Side-chain substitutions in a nanobody against a DP-EP family protein

The target is a DP-EP family protein from Lacimicrobium, possibly a single domain of it. The site spans several strands and neighbouring loops, mixing prolines and aliphatic side chains with charged ones. The binder is a 122-residue nanobody, and both chains are numbered sequentially, without an antibody numbering scheme.

Target sequence: MTDTPQIEFKVTVDISVTPPVFTIYNQQGHIDNNPINVTENNTRIIYRLKDNNDGLKFIAPEVSDDPHGDITPSISEDGQTLTITDSDADNETICVRLVVIQANSPDTHYVSQDPQIRNRPPA

Starting nanobody: QVQLQESGGGSVQAGGSLKLSCAASGRTSSINSMGWFRQAPGQDREFVATINRRGFPSYADSVKGRFTISRDNAKNTGYLQMNSLKPEDTAVYYCAAYMRPPGVGLILTAYWGQGTQVTVSS

In silico complex, binder last:
């Protein structure tokens, strides 16, 4: 029953400052803002919003440096969970930045300050 | 620097379909994502759907399964296919193009079309 590797995080987003501050928490609850190094094909990276008093929802992330189309995002019905599937972990650095909106603030998309994913070849 | 022109609005009975188009002109290569919002009288604009440069869509819960956003990058045009329309979908629908302004970096801001009226009668 080990079909797909998974890495799960919680995210807070502070939109009261400019630029917005995204804080990433690992499963132990420690802050881990480092980009994720993905070494296995079809890795699922899961982000869940927490402490969300601003009505934020994920929308599709910004993806750059993915010429082979390895990144597939999926967003839960309530907008609180973003799942990113990285189909190929080999030989590429892919930049993925999280994006959130407030549904009642249509002028603005908020983008994470750091890339969240890098594909890296095994050392 | 980007001009947006919506089309395809109109009146339809509940259960009907409409397809909105949003043609972009000007500096279209700078468009990061495109989206649709709607505004009923006396209400704030409500998110409907977005689609990013890579073609990944996001939808409001109220329209999931009924609306489909798409874009044709060769024509610089976004589309919103609206099926199973309900009277609650009655609104002015606005197209948006989100671009990264100089100096801000992490906030994308919208250029807006003028809006197209959609009216769904029961």
């Amino acid at each position: 029953m080990t079909d797909t590797p998974q890495i799960e995080f919680k995210v807070t987003v502070d939109i009261s400052v400019t630029p917005p501050v995204f804080t990433i928490y690992n499963q132990q609850g420690h802050i881990d803002n480092n980009p994720i190094n993905v070494t296995e094909n079809n890795t699922r990276i899961i982000y869940r919003l927490k402490d969300n008093n601003d009505g934020l929802k994920f929308i599709a992330p910004e993806v750059s440096d993915d010429p082979h189309g390895d990144i597939t995002p999926s967003i839960s019905e309530d907008g609180q969970t973003l799942t990113i599937t990285d189909s190929d972990a080999d030989n590429e650095t892919i930049c993925v930045r999280l994006v959130v909106i407030q549904a009642n603030s249509p002028d603005t998309h908020y983008v994470s300050q750091d890339p969240q994913i890098r594909n890296r070849p095994p050392a | 620097q980007v001009q947006l022109q919506e089309s395809g609005g109109g009146s339809v009975q509940a259960g009907g379909s409409l397809k909105l188009s949003c043609a972009a002109s000007g500096r279209t290569s700078s468009i990061n994502s495109m989206g649709w919002f709607r505004q009923a009288p006396g209400q704030d604009r409500e998110f409907v759907a977005t689609i990013n440069r890579r073609g990944f869509p996001s939808y409001a819960d109220s329209v999931k399964g009924r609306f489909t956003i798409s874009r044709d990058n060769a024509k610089n045009t976004g589309y919103l296919q609206m099926n199973s329309l309900k009277p609650e979908d009655t609104a002015v629908y606005y197209c948006a193009a989100y671009m990264r302004p100089p100096g801000v970096g992490l906030i994308l801001t919208a250029y807006w079309g003028q809006g197209t009226q959609v009216t769904v009668s029961s």

All structures and changes in binding come from computation, not measurement. Initially, the nanobody's CDR2 lies against target residues from Ile59 to Pro73, while CDR3 pairs its backbone with target Asp107, His109 and Val111 and reaches Pro19 and Pro20. Each step modifies the best design so far, called the incumbent. Substituted residues belong to the binder, and their contact partners to the target.

The first step, Ser58→Lys, gives an interaction predicted to be far weaker than that of the starting design. Ser58, in CDR2, rests against target Ile59 and hydrogen-bonds to the Ala60 backbone. The variant cannot be docked with confidence, possibly because lysine is too long for this close approach.

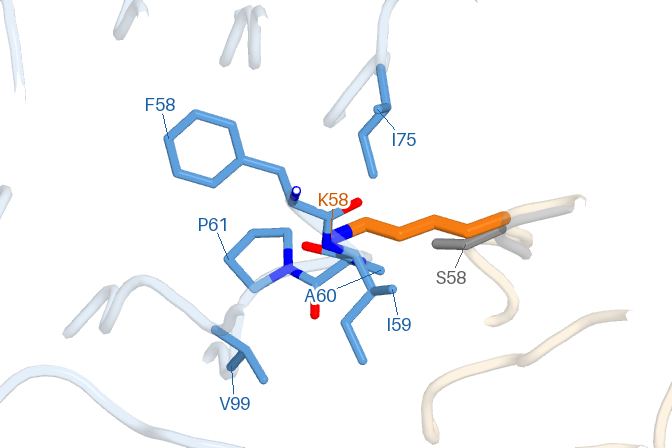
Ser58→Lys overlaid on the earlier pose near target Ile59, Ala60 and Pro61, with the old side chain gray, the new one orange and target residues blue. These views use one predicted model apiece and draw its polar contacts as dashes; some don't hold up in repeat predictions, and the text doesn't count them.

After Phe56→Trp and Leu106→Glu, predicted binding improves. In CDR2, Phe56 touches only target Pro73, whereas the larger indole also covers Ala60, Pro61, Val63 and Ile71, a nonpolar patch suited to a broad ring. In CDR3, Glu106 keeps leucine's backbone hydrogen bond to Val111 and its contacts with Pro19 and Gln113, but trades packing on Val111 and Ser112 for Pro20. Binder Thr50 also meets target His109. Either substitution could contribute, and both are carried forward.

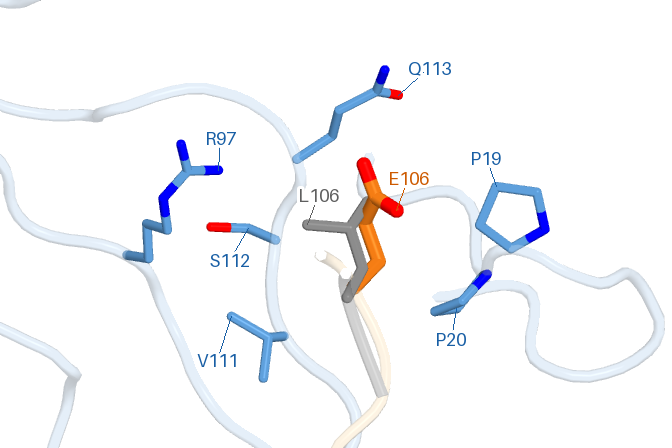
Leu106→Glu among target Pro19, Pro20, Val111 and Gln113.

The variant with Ser33→Ile and Ala110→Arg is modelled as a much worse binder than the incumbent. Ser33, in CDR1, only grazes target His109, while Ala110, in CDR3, sits against Asp107 and shares a backbone hydrogen bond with it. No reliable pose emerges. Arginine could complement that acid, but either enlarged side chain may lack room.

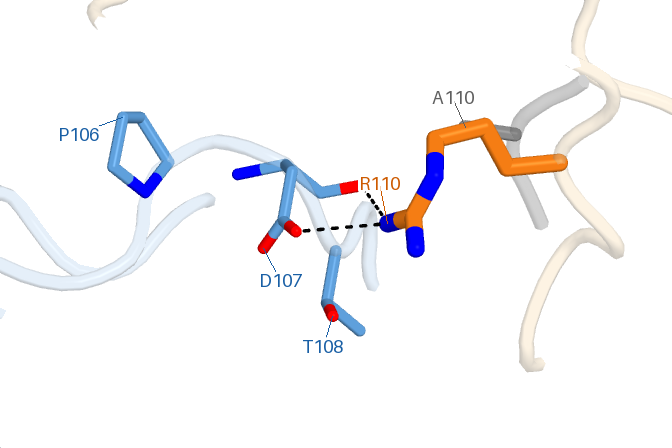
Ala110→Arg beside target Pro106, Asp107 and Thr108.

For Gly105→Asp, computed binding is stronger than the incumbent's. Both residues only brush target Val111, so the contacts do not explain the gain, although replacing glycine may restrain the CDR3 loop. Asp105 is retained.

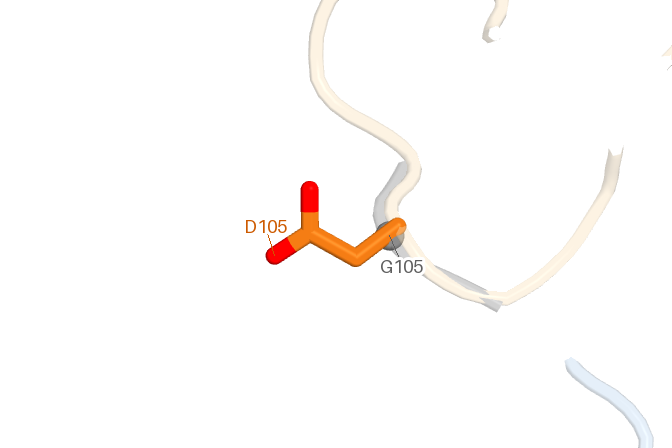
Gly105→Asp, with no target residue near enough to be drawn.

Introducing Pro101→Val and Val104→Ile into CDR3 increases predicted affinity. Position 101 has no lasting target contact before or after, but the longer Ile104 reaches target Pro19, a suitable nonpolar partner. Binder Tyr98 gains packing on target Asp107 and Glu106 on Val111, while binder Trp112 loses a hydrogen bond to Asp107. A like-charge approach between binder Asp61 and target Glu77 also disappears. The substitutions cannot be credited separately, and both join the incumbent.

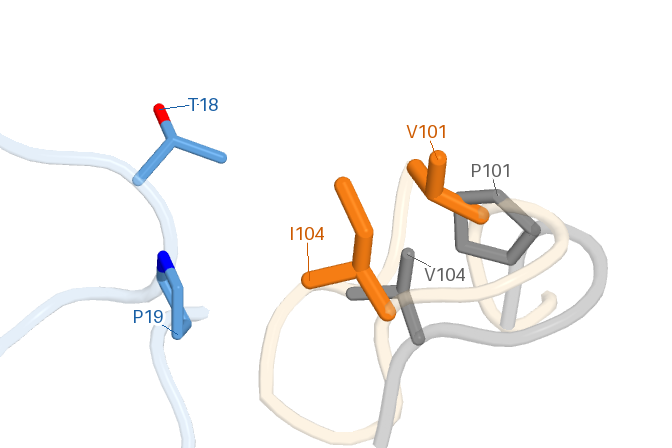
Val104→Ile and Pro101→Val, with target Thr18 and Pro19.

With Asn52→Ile and Tyr98→Ser, the modelled interaction loses much of its strength. Asn52, in CDR2, hydrogen-bonds to the backbone of target Pro61, which an isoleucine side chain cannot do. Tyr98, in CDR3, bonds to the Pro106 backbone and lies against Asp107 and His109, probably beyond serine's reach. The variant has no dependable pose, and either loss could be responsible.

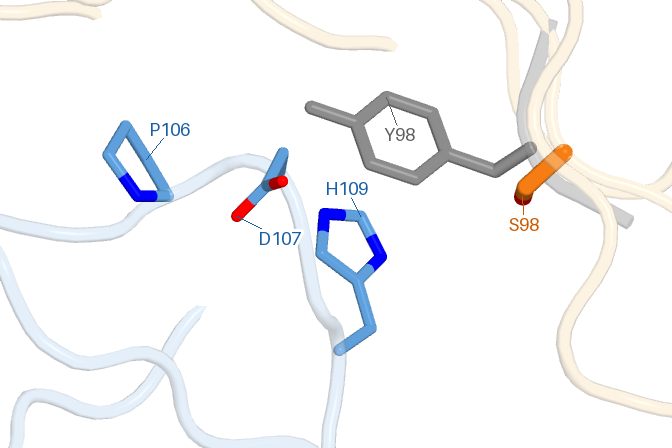
Tyr98→Ser overlaid on the earlier pose beside target Pro106, Asp107 and His109.

Predicted binding after Thr50→Arg and Trp56→Met is sharply reduced. Thr50, in CDR2, lies at the fringe of target Ile59 and His109, and Trp56 covers the nonpolar patch. The complex cannot be placed confidently. Arginine may crowd the interface, and flexible methionine may be a poor replacement for a flat ring.

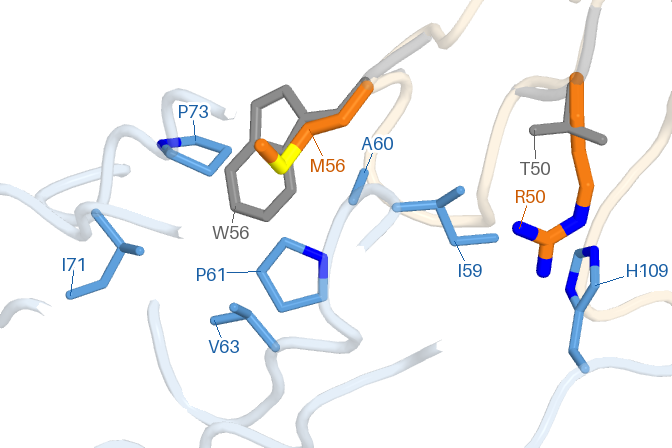
Thr50→Arg and Trp56→Met overlaid on the earlier pose, with target Ile59, Pro61, Val63, Pro73 and His109.

The Glu106→Phe and Thr109→Tyr variant is expected to bind far worse than the incumbent. Phe106 keeps the backbone bond and both target prolines, but exchanges packing on Val111 and Gln113 for Thr18. Tyr109 meets target Thr108, where threonine only grazed Asp107. Despite some new contacts elsewhere, binder Ile107 leaves target Pro20 and Tyr98 leaves Asp107, suggesting that the added bulk unsettles CDR3.

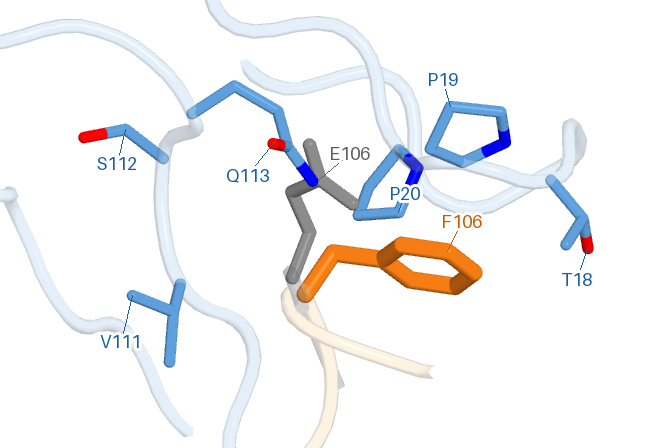
Glu106→Phe among target Thr18, Pro19, Pro20 and Val111.

For Trp56→Leu with Ile104→Lys, computed binding is weaker than the incumbent's. Leucine retains only Val63 and Pro73 of the target patch, and Lys104 contacts Thr18 instead of Pro19. A new salt bridge from binder Asp105 to target Arg97 apparently fails to offset the lost nonpolar packing.

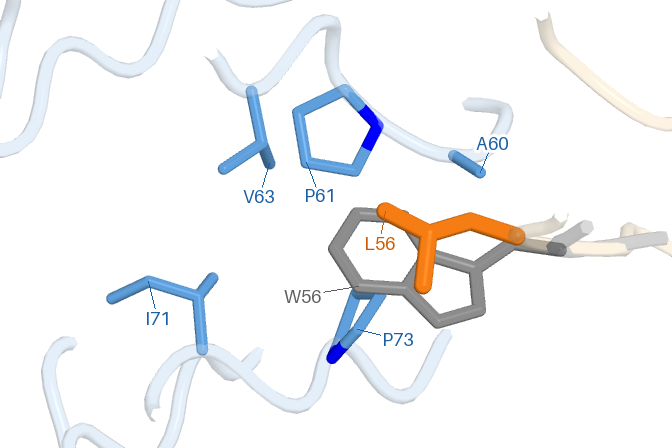
Trp56→Leu against target Ala60, Pro61, Val63, Ile71 and Pro73.

Introducing Trp56→Phe and Glu106→Ile greatly decreases predicted affinity. Phenylalanine gives up target Ala60, Pro61 and Ile71, whereas isoleucine keeps all of glutamate's partners. The smaller ring is the more visible cause, although losing the charge at 106 may also matter.

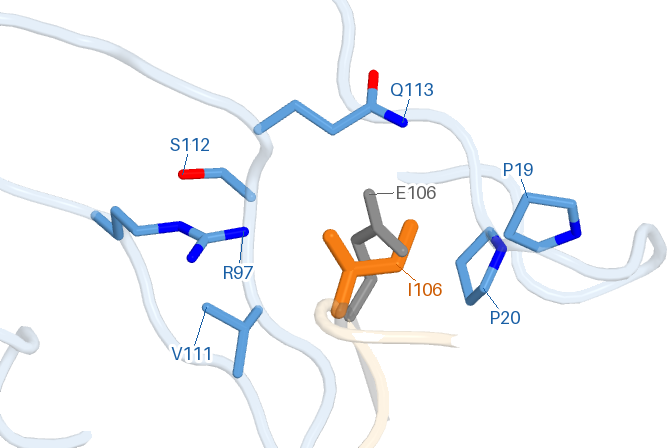
Glu106→Ile among target Pro19, Pro20, Arg97, Val111 and Gln113.

The interaction made by the Glu106→Asp variant loses predicted strength against the incumbent. Aspartate keeps the prolines and the backbone bond, and adds a salt bridge to target Arg97 and a hydrogen bond to Gln113. Binder Asp105 also pairs with Arg97. However, the shorter side chain no longer packs on Val111 or Gln113, which suggests that exposed polar bonds do not make up for glutamate's reach.

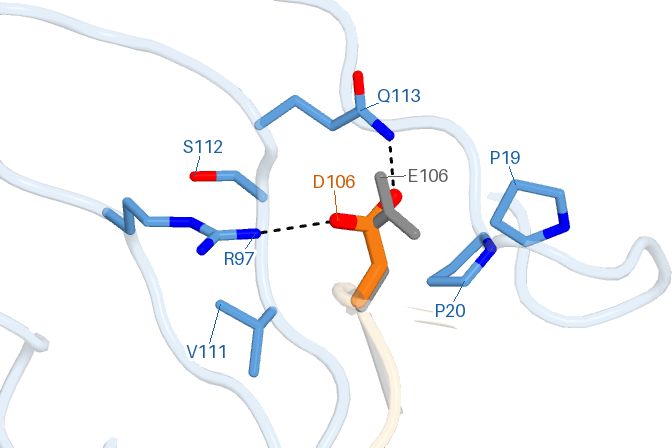
Glu106→Asp with target Pro19, Pro20, Arg97, Val111 and Gln113.

After Tyr98→Leu and Glu106→His, modelled binding is reduced. Leu98 keeps only target His109, losing the Pro106 hydrogen bond and the Asp107 contact, and binder Ala110 also stops packing on Asp107. His106 adds a hydrogen bond to the Val111 backbone but no longer packs on that residue. Looser packing at either end of this CDR3 stretch could account for the decline.

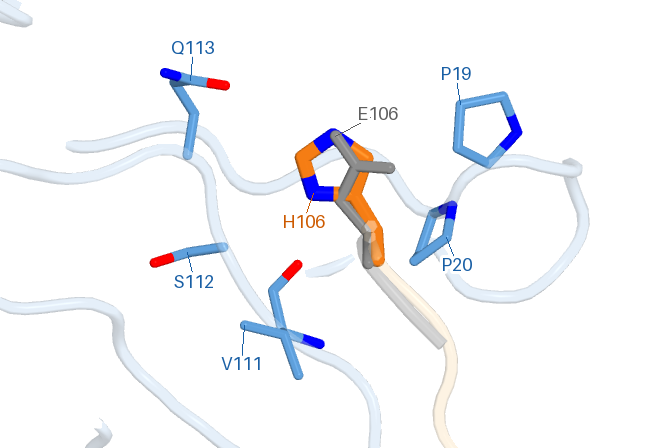
Glu106→His beside target Pro19, Pro20, Val111 and Gln113.

The variant carrying Tyr98→Phe and Leu108→Asn is predicted to be a worse binder than the incumbent. Phe98 preserves the ring contacts with target Asp107 and His109 but lacks the hydroxyl that bonds to Pro106. Asn108 keeps its backbone bond to His109 and gains a hydrogen bond to Glu62, yet gives up leucine's packing on His109 and Val111. That surface plausibly prefers a nonpolar cover.

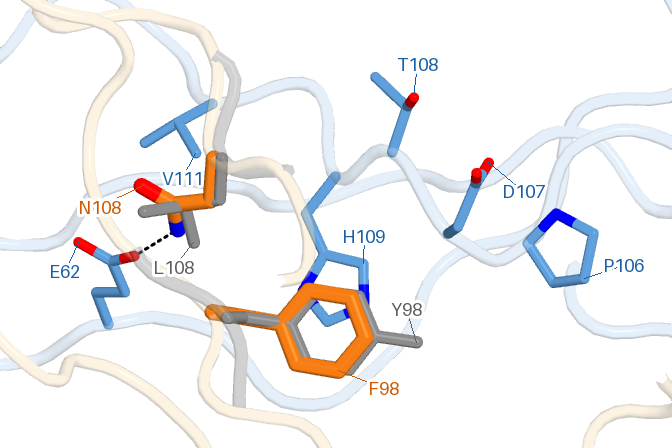
Leu108→Asn and Tyr98→Phe with target Glu62, Pro106, Asp107, His109 and Val111.

For Trp56→Phe with Glu106→His, computed binding is far weaker than the incumbent's. His106 here keeps glutamate's contacts, while Phe56 again reaches only target Val63 and Pro73. Both pairings of Phe56 with a replacement at 106 fare poorly, which points toward the lost indole without isolating it.

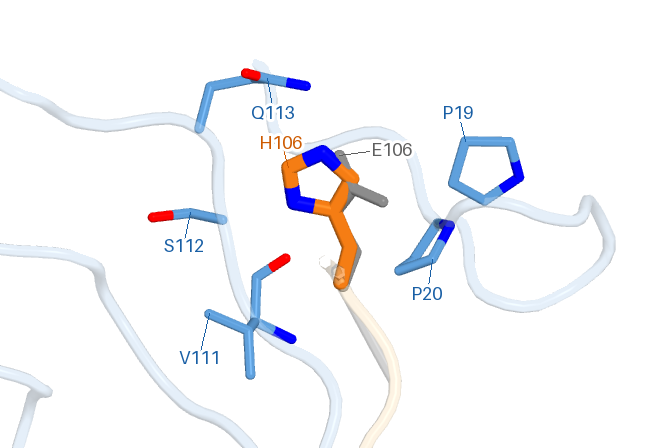
Glu106→His among target Pro19, Pro20, Val111, Ser112 and Gln113.

Introducing Arg100→Leu and Leu108→Ile strongly decreases expected affinity. Arg100, in CDR3, forms a salt bridge with target Glu62, despite lying near the like-charged Arg97, whereas leucine finds no stable partner. Ile108 keeps its backbone bond and its Val111 contact but stops packing on His109. Both the lost charge pair and the altered branching may contribute.

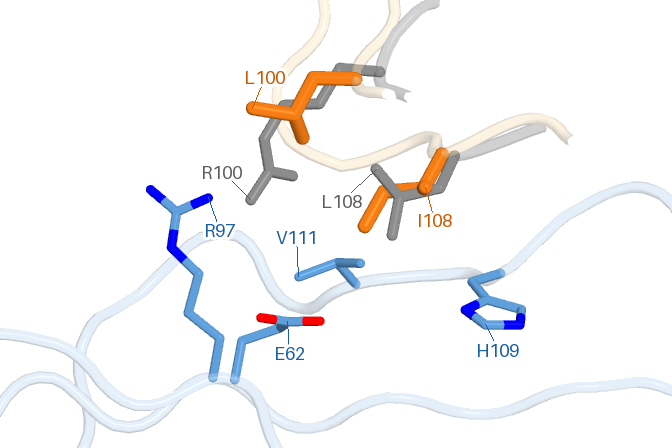
Leu108→Ile and Arg100→Leu with target Glu62, Arg97, His109 and Val111.

With Ser58→Lys and Tyr98→Phe, the predicted interaction becomes far weaker. The substitutions remove the hydroxyls that bond to the backbones of target Ala60 and Pro106, and no trustworthy pose results. Lys58 alone had the same effect on the starting design, making it the likelier cause.

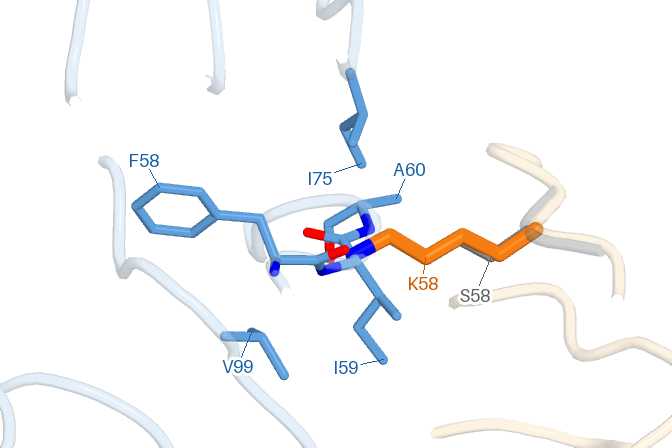
Ser58→Lys overlaid on the earlier pose near target Phe58, Ile59, Ala60, Ile75 and Val99.

Predicted binding after Asn32→Ser is essentially unchanged. Asn32, in CDR1, makes only glancing contact with target Glu62, and serine has no persistent partner, so little appears to be at stake. The incumbent stays.

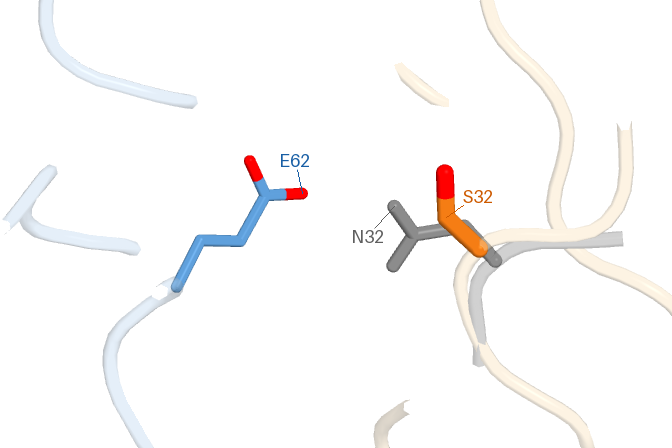
Asn32→Ser near target Glu62.

The Ser58→Gly and Tyr98→Phe variant is modelled as about as good a binder as the incumbent, and is not adopted. Glycine loses the contacts with target Ile59 and Ala60. Phe98 loses the Pro106 bond but stays against Asp107 and His109, and binder Glu106 gains a hydrogen bond to target Gln113. Both hydroxyls thus seem dispensable. By inference, the earlier trouble at 58 reflects lysine's size or charge, and the decline with Asn108 and Phe98 owes more to Asn108.

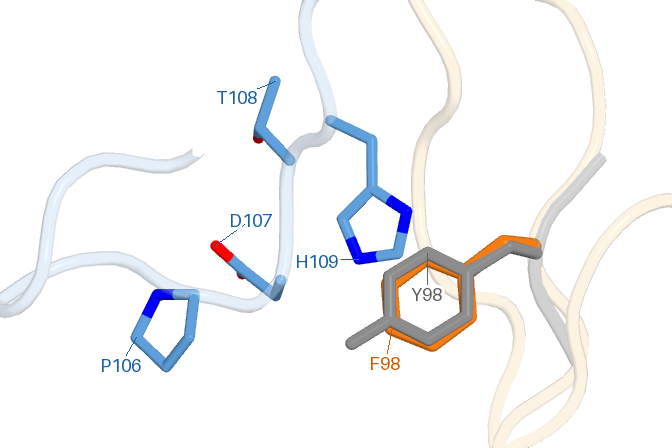
Tyr98→Phe beside target Pro106, Asp107, Thr108 and His109.

The best design overall carries Phe56→Trp, Pro101→Val, Val104→Ile, Gly105→Asp and Leu106→Glu. It is predicted to bind far better than the start, with a confidently modelled interface.

Final nanobody: QVQLQESGGGSVQAGGSLKLSCAASGRTSSINSMGWFRQAPGQDREFVATINRRGWPSYADSVKGRFTISRDNAKNTGYLQMNSLKPEDTAVYYCAAYMRVPGIDEILTAYWGQGTQVTVSS

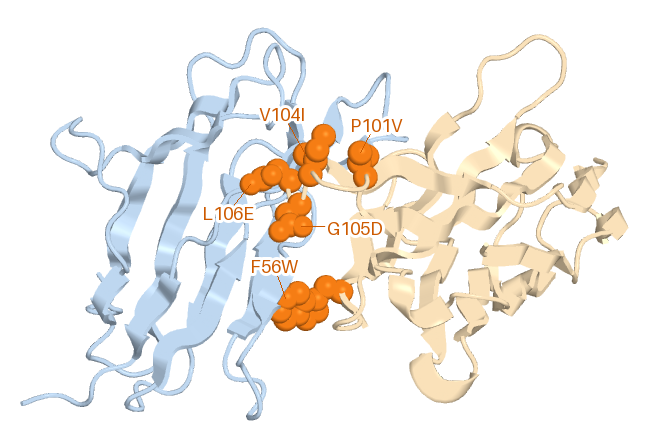
The final complex, with the target pale blue, the binder pale orange and side chains that differ from the start as orange spheres.

The predictions favor a binder that grips this target with both CDR2 and CDR3. In CDR2, they favor tryptophan at 56 across the target's Ala60, Pro61, Val63, Ile71 and Pro73 patch, a small residue at 58, and retention of Asn52 against the Pro61 backbone. In CDR3, residues 106, 108 and 110 pair their backbones with target Val111, His109 and Asp107. The favored side chains there are glutamate at 106, leucine at 108 and alanine at 110, supported by an aromatic ring at 98 and by Arg100 opposite target Glu62. The best design also has Ile104 against target Pro19, while the computed benefit of Asp105 remains unexplained.

The predictions disfavor lysine at 58 and shortening Glu106 to aspartate. On the less direct evidence of paired substitutions, they also disfavor smaller residues at 56, nonaromatic ones at 98, a polar one at 108, loss of the charge at 100, and arginine at 50 or 110. Across these steps, added salt bridges and hydrogen bonds generally do not restore predicted binding when close packing is lost.